# Side-chain chemistry at an antibody interface with a GntR-type domain

A protein surface rich in charged side chains poses a difficult problem for a binder: each polar group withdrawn from water needs a replacement partner, and little nonpolar area is available to offset the cost. The site studied here, on an HTH gntR-type domain-containing protein from Actinomycetes, was such a surface.

Target sequence: MEFNPTRPKWAQIAEDIRRRIESGEYPPNHLISEVKMEQEYNVARNTVRKVTAALRKDGLIVTTPGMGSFVAARET

Starting antibody Fv: VH: QVQLVQSGAEVKKPGASVKVSCKASGYTSTKSQIHWVRQAPGQGLEWMGYIYHGSGYTKYNEKFKGKATMTSDTSASTAYMELSSLRSDDTAVYYCARAGVIAGAMKYWGQGTTVTVSS VL: DIVMTQSPSTLSASVGDRVTITCKASQSVKNKLAWYQQKPGKAPKLLISDSDKLQSGVPSRFSGSGSGTEFTLTISSLQPDDFATYFCQQYRYSPYTFGQGTKLEIK

This is the structural model for those sequences.
Amino acid sequence: MEFNPTRPKWAQIAEDIRRRIESGEYPPNHLISEVKMEQEYNVARNTVRKVTAALRKDGLIVTTPGMGSFVAARET
Amino acid sequence: QVQLVQSGAEVKKPGASVKVSCKASGYTSTKSQIHWVRQAPGQGLEWMGYIYHGSGYTKYNEKFKGKATMTSDTSASTAYMELSSLRSDDTAVYYCARAGVIAGAMKYWGQGTTVTVSS
Amino acid sequence: DIVMTQSPSTLSASVGDRVTITCKASQSVKNKLAWYQQKPGKAPKLLISDSDKLQSGVPSRFSGSGSGTEFTLTISSLQPDDFATYFCQQYRYSPYTFGQGTKLEIK
Repeated sequence: MEFNPTRPKWAQIAEDIRRRIESGEYPPNHLISEVKMEQEYNVARNTVRKVTAALRKDGLIVTTPGMGSFVAARET
Repeated sequence: QVQLVQSGAEVKKPGASVKVSCKASGYTSTKSQIHWVRQAPGQGLEWMGYIYHGSGYTKYNEKFKGKATMTSDTSASTAYMELSSLRSDDTAVYYCARAGVIAGAMKYWGQGTTVTVSS
Repeated sequence: DIVMTQSPSTLSASVGDRVTITCKASQSVKNKLAWYQQKPGKAPKLLISDSDKLQSGVPSRFSGSGSGTEFTLTISSLQPDDFATYFCQQYRYSPYTFGQGTKLEIK
């Protein structure tokens, strides 16, 4: 992924993950792995945590302690 | 019971701007998308974009970037859409509609706001 | 942009008829497709989500099918309340485009 240097990397990654969720590339209950995000996007852990915090704030992912973060089940 | 109530009809001159409001009731979650859809007289439906109430994240149809600005006030459960530099071909009914937390079908619709742009 | 093409544009039918309306996408939208009904002066009403999921409160004579690029809305036995304009919409890729509409008229 090529980053626009005028915008935060975490915001651009969050947009990419939203797109994957919306298109069905990441279906309901898909594991959102922080390690895979660090590797795929070549970013630090703090950046990945900002991504998951934003996705969680909008309800796109649900975090279960001890199990990880997963794409939310579809409403309706 | 979810309801979306939009602001009233507007008559504007070319070059003016207008801000349409969409107030949600009966559902207090900020974890849903509010979409905006345009319908010109006698025409079909045209998707303009959406906003997440909670974060304020927006996604626009490229056609409407620079024309439309979507904002939200989560404490008032109200979404807004502002149209700038109005032209006669912006005359339409503007709907707000609510989908779930993931992009999906729009289950709840506002009553529509008619914006008329005439000289 | 994904172009959604409905056919026919206008359909004349009688009460009791079985009708189908087709929606074709210019590229695959998987099952990310909805059908709406709109009557004059009213907001659209959601009938079908995810290609074939009937919404609560919608009569069972309405059904949807299809995936990928080709979708149908079927009304098994038309009622007077069903004369309206019908739109499909894809929501797989932004912009979430609508079909041009199908006007269902009484014969």

All structures and binding effects described here were computed, and would need confirmation by experiment. Each variant was compared with the template, the best design at that point. Binder residues are marked heavy or light, and unmarked residues belong to the target. Numbering runs sequentially along each chain.

## The contacts around target E15, R18 and S23

The first variant combined heavy Y57->A with light K32->N. The tyrosine had rested against E15 and R18, while the lysine lay near the like-charged R74. Our calculations indicated that the pair disfavored complex formation. The alanine only grazed R18, the asparagine had no stable partner, and the salt bridge from light D50 to R74 disappeared, along with light-chain packing on S23. These losses probably outweighed any relief of repulsion.

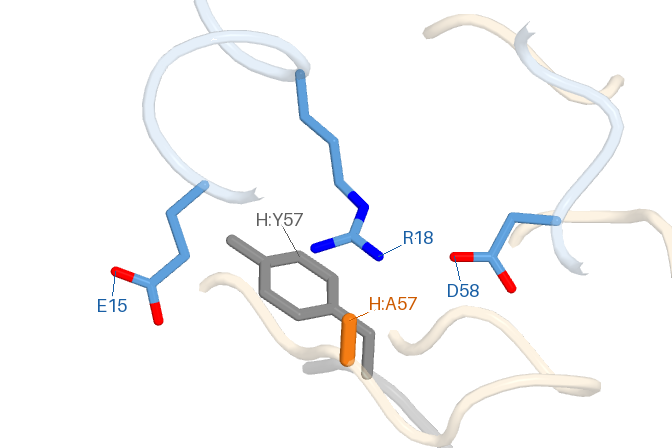
Heavy Y57->A is shown with the old side chain in gray, the new in orange, and target E15, R18 and D58 in blue. In every panel, a dashed line is a polar contact in that particular model; the description keeps to bonds found in a majority of the models.

Heavy Y27->T altered a residue without steady target contact, and was paired with light R92->L, where arginine had packed against S23 and hydrogen-bonded to its backbone. Predicted affinity went down. The threonine made no lasting contact either. Leucine still met S23, but its side chain could not donate a hydrogen bond, and light Y93 lost its own S23 contact, which suggested a loosening of this edge.

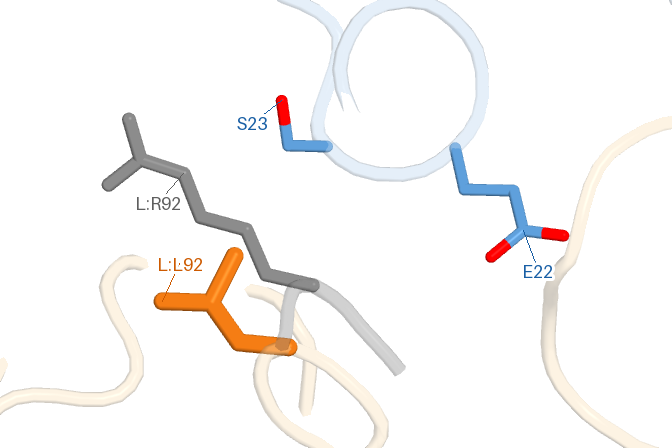
Light R92->L is shown beside target E22 and S23.

Heavy Y57->G and light Y93->F replaced two tyrosines, the former lying against E15 and R18 and the latter against S23. In the modelled complex, this was an affinity-reducing change. Phenylalanine preserved the S23 contact, but glycine scarcely reached R18, and light R92 lost its hydrogen bond. New bonds from heavy R98 and heavy V101 to E75 apparently did not compensate.

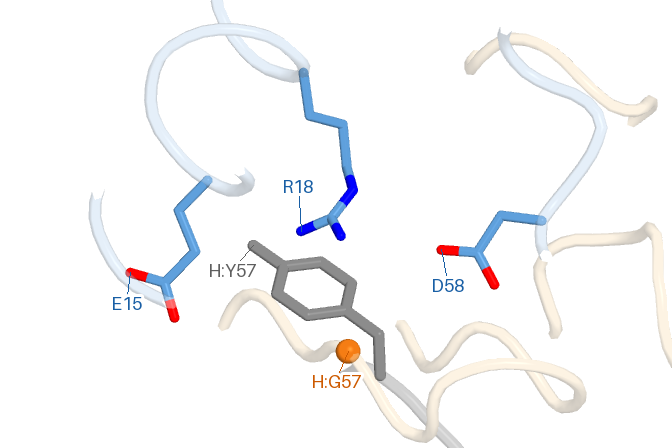
Heavy Y57->G is shown with target E15, R18 and D58.

Light Y91->T and light R92->N changed neighbors in CDR-L3 that had, respectively, brushed E22 and bonded to the S23 backbone. With both in the sequence, affinity was expected to be far lower. No reliable binding geometry emerged, so contacts could not explain the decline.

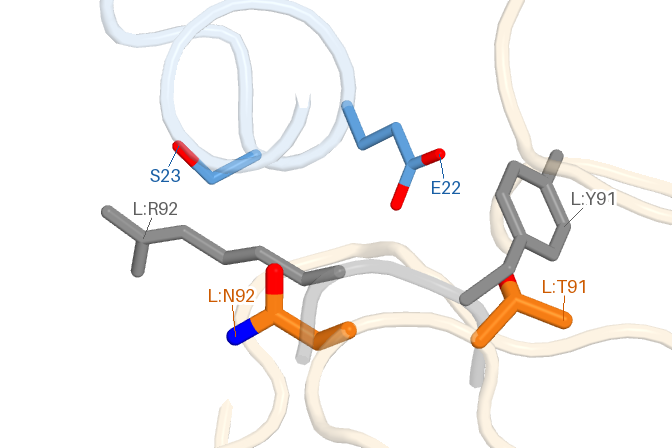
Light Y91->T and light R92->N are shown near target E22 and S23.

## Target E22 and its surroundings

Heavy K59->R changed a salt-bridge partner of E22, while light Y93->S removed a ring from beside S23. Modelled engagement with the target faded. Arginine kept the salt bridge but approached the positive R19, and serine made no persistent contact. Repulsion and lost packing could each have contributed, even though heavy R98 gained a bridge to E75 and heavy V101 reached L60.

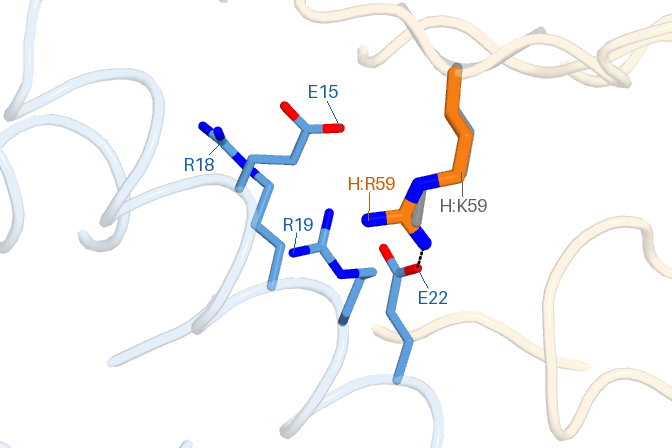
Heavy K59->R is shown among target E15, R18, R19 and E22.

Heavy Y57->W enlarged the ring over E15 and R18, and light R92->T shortened the residue bonded to S23. The calculations indicated that this variant disfavored binding. Both new residues retained their predecessors' packing, but threonine lacked the hydrogen bond to the S23 backbone, which light K30 now made. Either that replacement was inadequate or tryptophan may have fitted less well than tyrosine.

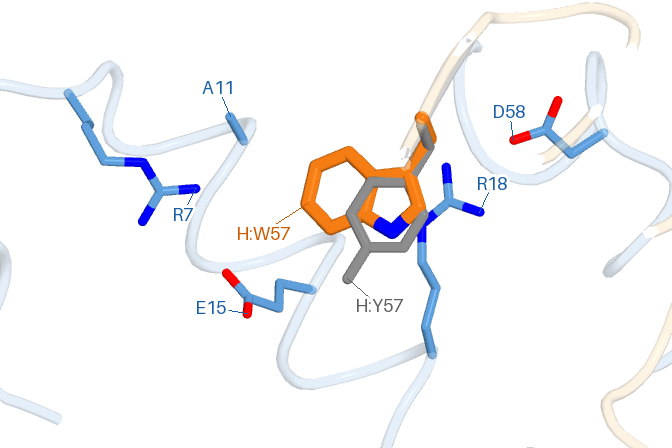
Heavy Y57->W is shown with target R7, A11, E15, R18 and D58.

Heavy Y57->L placed an aliphatic group at the E15 and R18 contact, and heavy A103->Y enlarged a CDR-H3 residue touching E22. Predicted affinity fell sharply. The complex could not be modelled with confidence, leaving it unclear whether the loss of one ring or the addition of another was responsible.

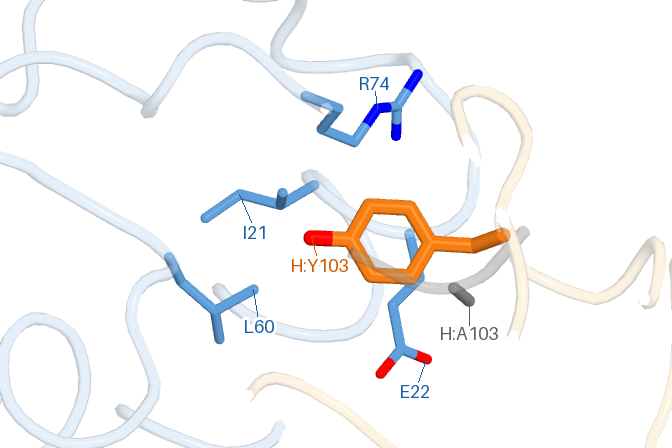
Heavy A103->Y is shown with target I21, E22, L60 and R74.

Light K32->D reversed the charge near R74, and light R92->T again replaced the arginine bonded to S23. The combination was computed to be strongly affinity-reducing, and gave no dependable pose. Because the threonine had allowed a defined complex earlier, suspicion fell on the aspartate or on the pairing, despite the attraction to R74 that charge alone would suggest.

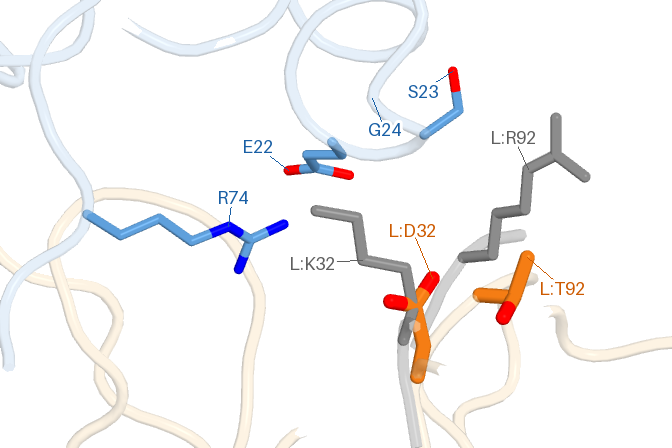
Light K32->D and light R92->T are shown with target E22, S23, G24 and R74.

## Heavy-chain loops facing target D58, E22 and E75

Heavy S32->R lengthened a residue with no stable target contact, and heavy G54->S added a hydroxyl where glycine had only skimmed K57 and D58. Once both were present, predicted affinity was higher, and this variant became the template. Arginine packed against E75 and formed a salt bridge with it, while serine hydrogen-bonded to D58. Supplying partners to these carboxylates plausibly outweighed the lost contact between heavy Y52 and L60.

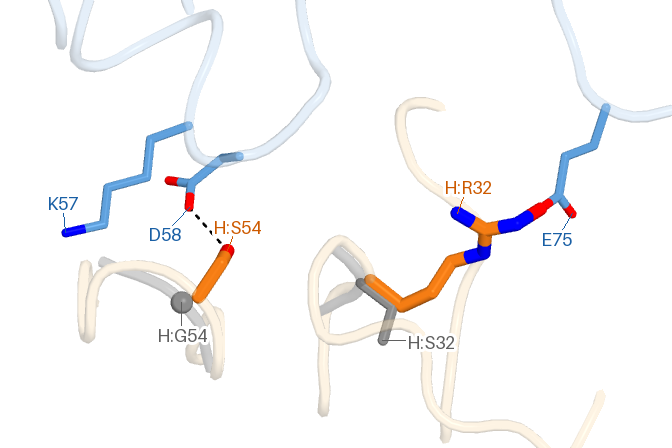
Heavy S32->R and heavy G54->S are shown with target K57, D58 and E75.

Heavy K31->R replaced a lysine lying against D58 and G59, and heavy H53->R a histidine with no regular target partner. Modelled engagement intensified, and both substitutions were carried forward. Heavy R31 stayed against D58 and hydrogen-bonded to the K57 backbone, while heavy S55 gained packing on K57. Guanidinium is well suited to backbone carbonyls, which offered a likely explanation, although heavy R53, still unengaged, might have helped indirectly.

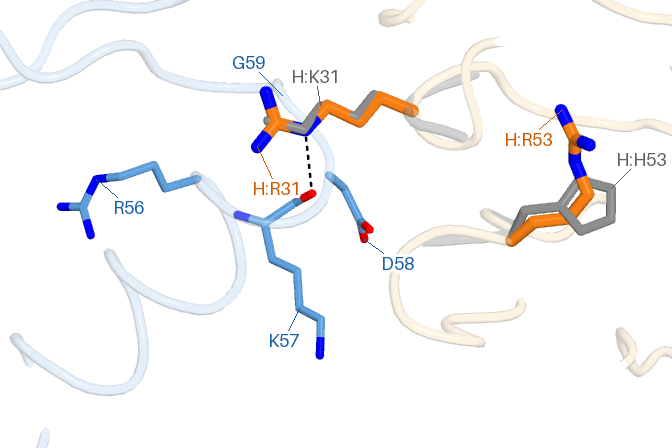
Heavy K31->R and heavy H53->R are shown with target R56, K57, D58 and G59.

Heavy Q33->R put a charge on a hydrogen-bond partner of E22, and light Y93->F removed the hydroxyl from the ring against S23. By our calculations, the pair disfavored complex formation. Arginine formed a salt bridge with E22, but heavy S55 lost its packing on K57 and heavy I102 its packing on I21. Accommodating the longer side chain may have disturbed the other loops, though a cost from the phenylalanine could not be excluded.

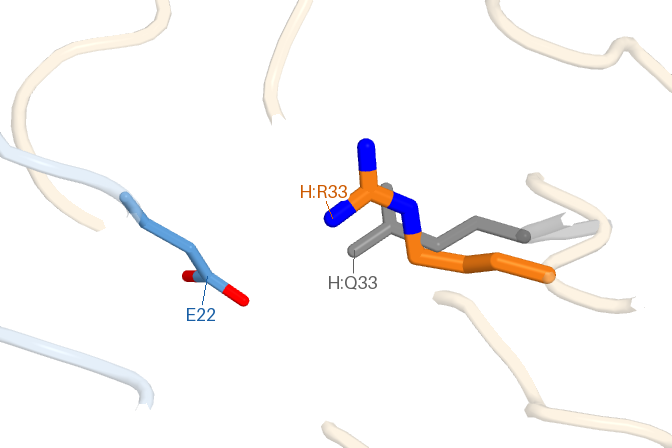
Heavy Q33->R is shown beside target E22.

Heavy A99->S, at a position without sustained target contact, accompanied light R92->S, whose arginine rested on S23 in this template. Predicted affinity declined. Heavy S99 remained unengaged, and light S92 hardly reached E22 or S23. New hydrogen bonds elsewhere, to the backbones of S23, E75 and T76, seemingly failed to make up for the missing arginine.

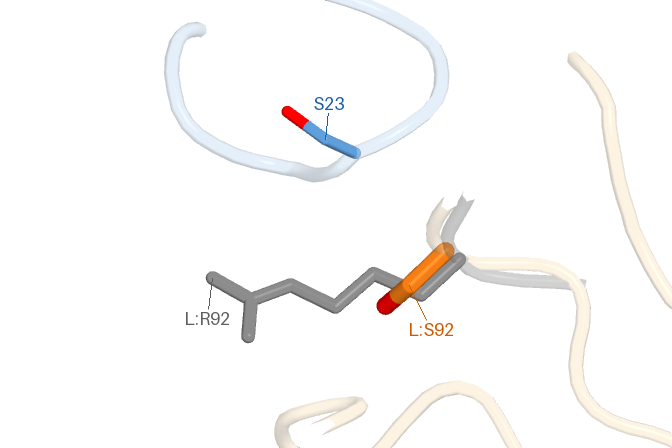
Light R92->S is shown beside target S23.

Heavy S54->Y and heavy Y57->L altered both the hydrogen bond to D58 and the packing over E15 and R18. This was predicted to be a strongly affinity-reducing change, and no trustworthy arrangement of the complex was found. Both variants containing heavy L57 had now behaved this way, which implicated the leucine without isolating it.

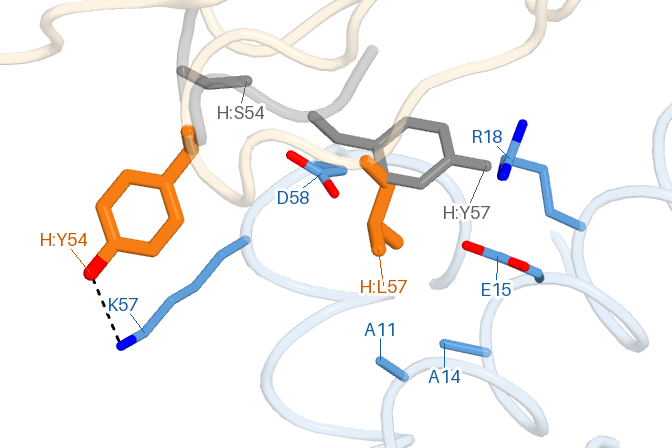
Heavy S54->Y and heavy Y57->L are shown with target A11, A14, E15, R18, K57 and D58.

Heavy R31->K and heavy S54->G restored the starting residues at positions that had bonded to the K57 backbone and to D58, respectively. With these reversions, expected affinity was lower. Lysine returned to packing on D58 and G59, and glycine merely grazed K57. Both hydrogen bonds vanished, as did the backbone bond from heavy S55 to D58, supporting the inference that this polar network mattered.

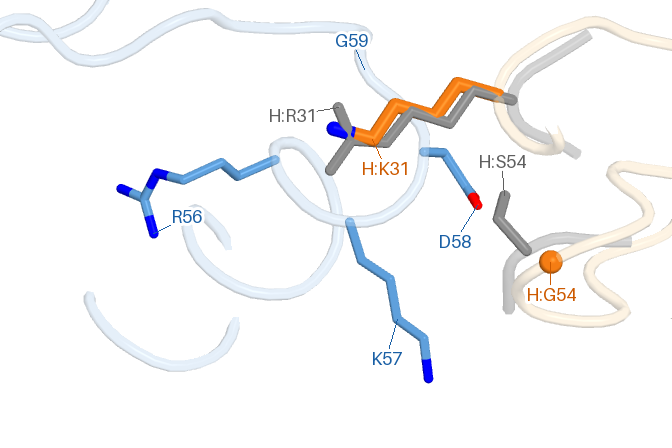
Heavy R31->K and heavy S54->G are shown with target R56, K57, D58 and G59.

## The surface opposite CDR-H3

Heavy A103->L extended the alanine touching E22, while light Q55->A trimmed a residue with no consistent target contact. Modelled engagement intensified greatly, and the variant became the template. Leucine reached I21 and L60 as well as E22, whereas light A55 remained out of contact. Heavy V101 gained packing on R74 and T76, heavy R32 traded its E75 salt bridge for a bond to the T76 backbone, and heavy I102 left I21. Burial of nonpolar surface by leucine was the likeliest cause, although the substitutions were not tested separately.

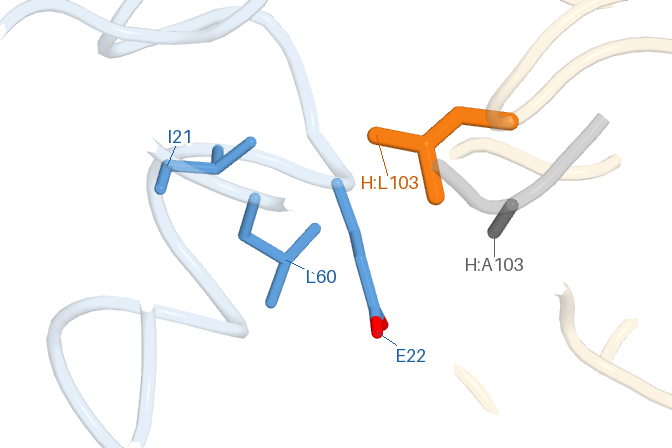
Heavy A103->L is shown with target I21, E22 and L60.

## The interface as a whole

The best design carried heavy K31->R, S32->R, H53->R, G54->S and A103->L together with light Q55->A. It was predicted to bind far better than the starting antibody, through a confidently modelled interface.

Its sequence was: VH: QVQLVQSGAEVKKPGASVKVSCKASGYTSTRRQIHWVRQAPGQGLEWMGYIYRSSGYTKYNEKFKGKATMTSDTSASTAYMELSSLRSDDTAVYYCARAGVILGAMKYWGQGTTVTVSS VL: DIVMTQSPSTLSASVGDRVTITCKASQSVKNKLAWYQQKPGKAPKLLISDSDKLASGVPSRFSGSGSGTEFTLTISSLQPDDFATYFCQQYRYSPYTFGQGTKLEIK

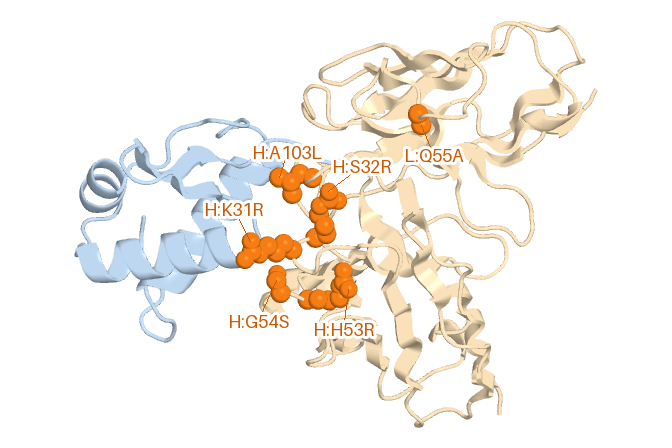
The whole complex is shown with the target in pale blue, the binder in pale orange, and side chains differing from the start as orange spheres.

The predictions favored a nonpolar contact surrounded by polar partners, though paired substitutions left individual contributions uncertain. Leucine at heavy 103 covered I21 and L60. Arginines at heavy 31 and 32 reached the backbone at K57 and at E75 and T76, and serines at heavy 54 and 55 bonded to D58. E22 was held by heavy Q33, heavy Y50, heavy K59 and light Y96, and R74 was paired with light D50.

The predictions also favored keeping tyrosine at heavy 57, over E15 and R18, and light R92 and light Y93 against S23, since every variant replacing one of them fared worse. They argued against arginine at heavy 33 or 59 and against asparagine or aspartate at light 32, at least in the combinations tried. Adding partners for unmet target groups generally served better than exchanging those already in place.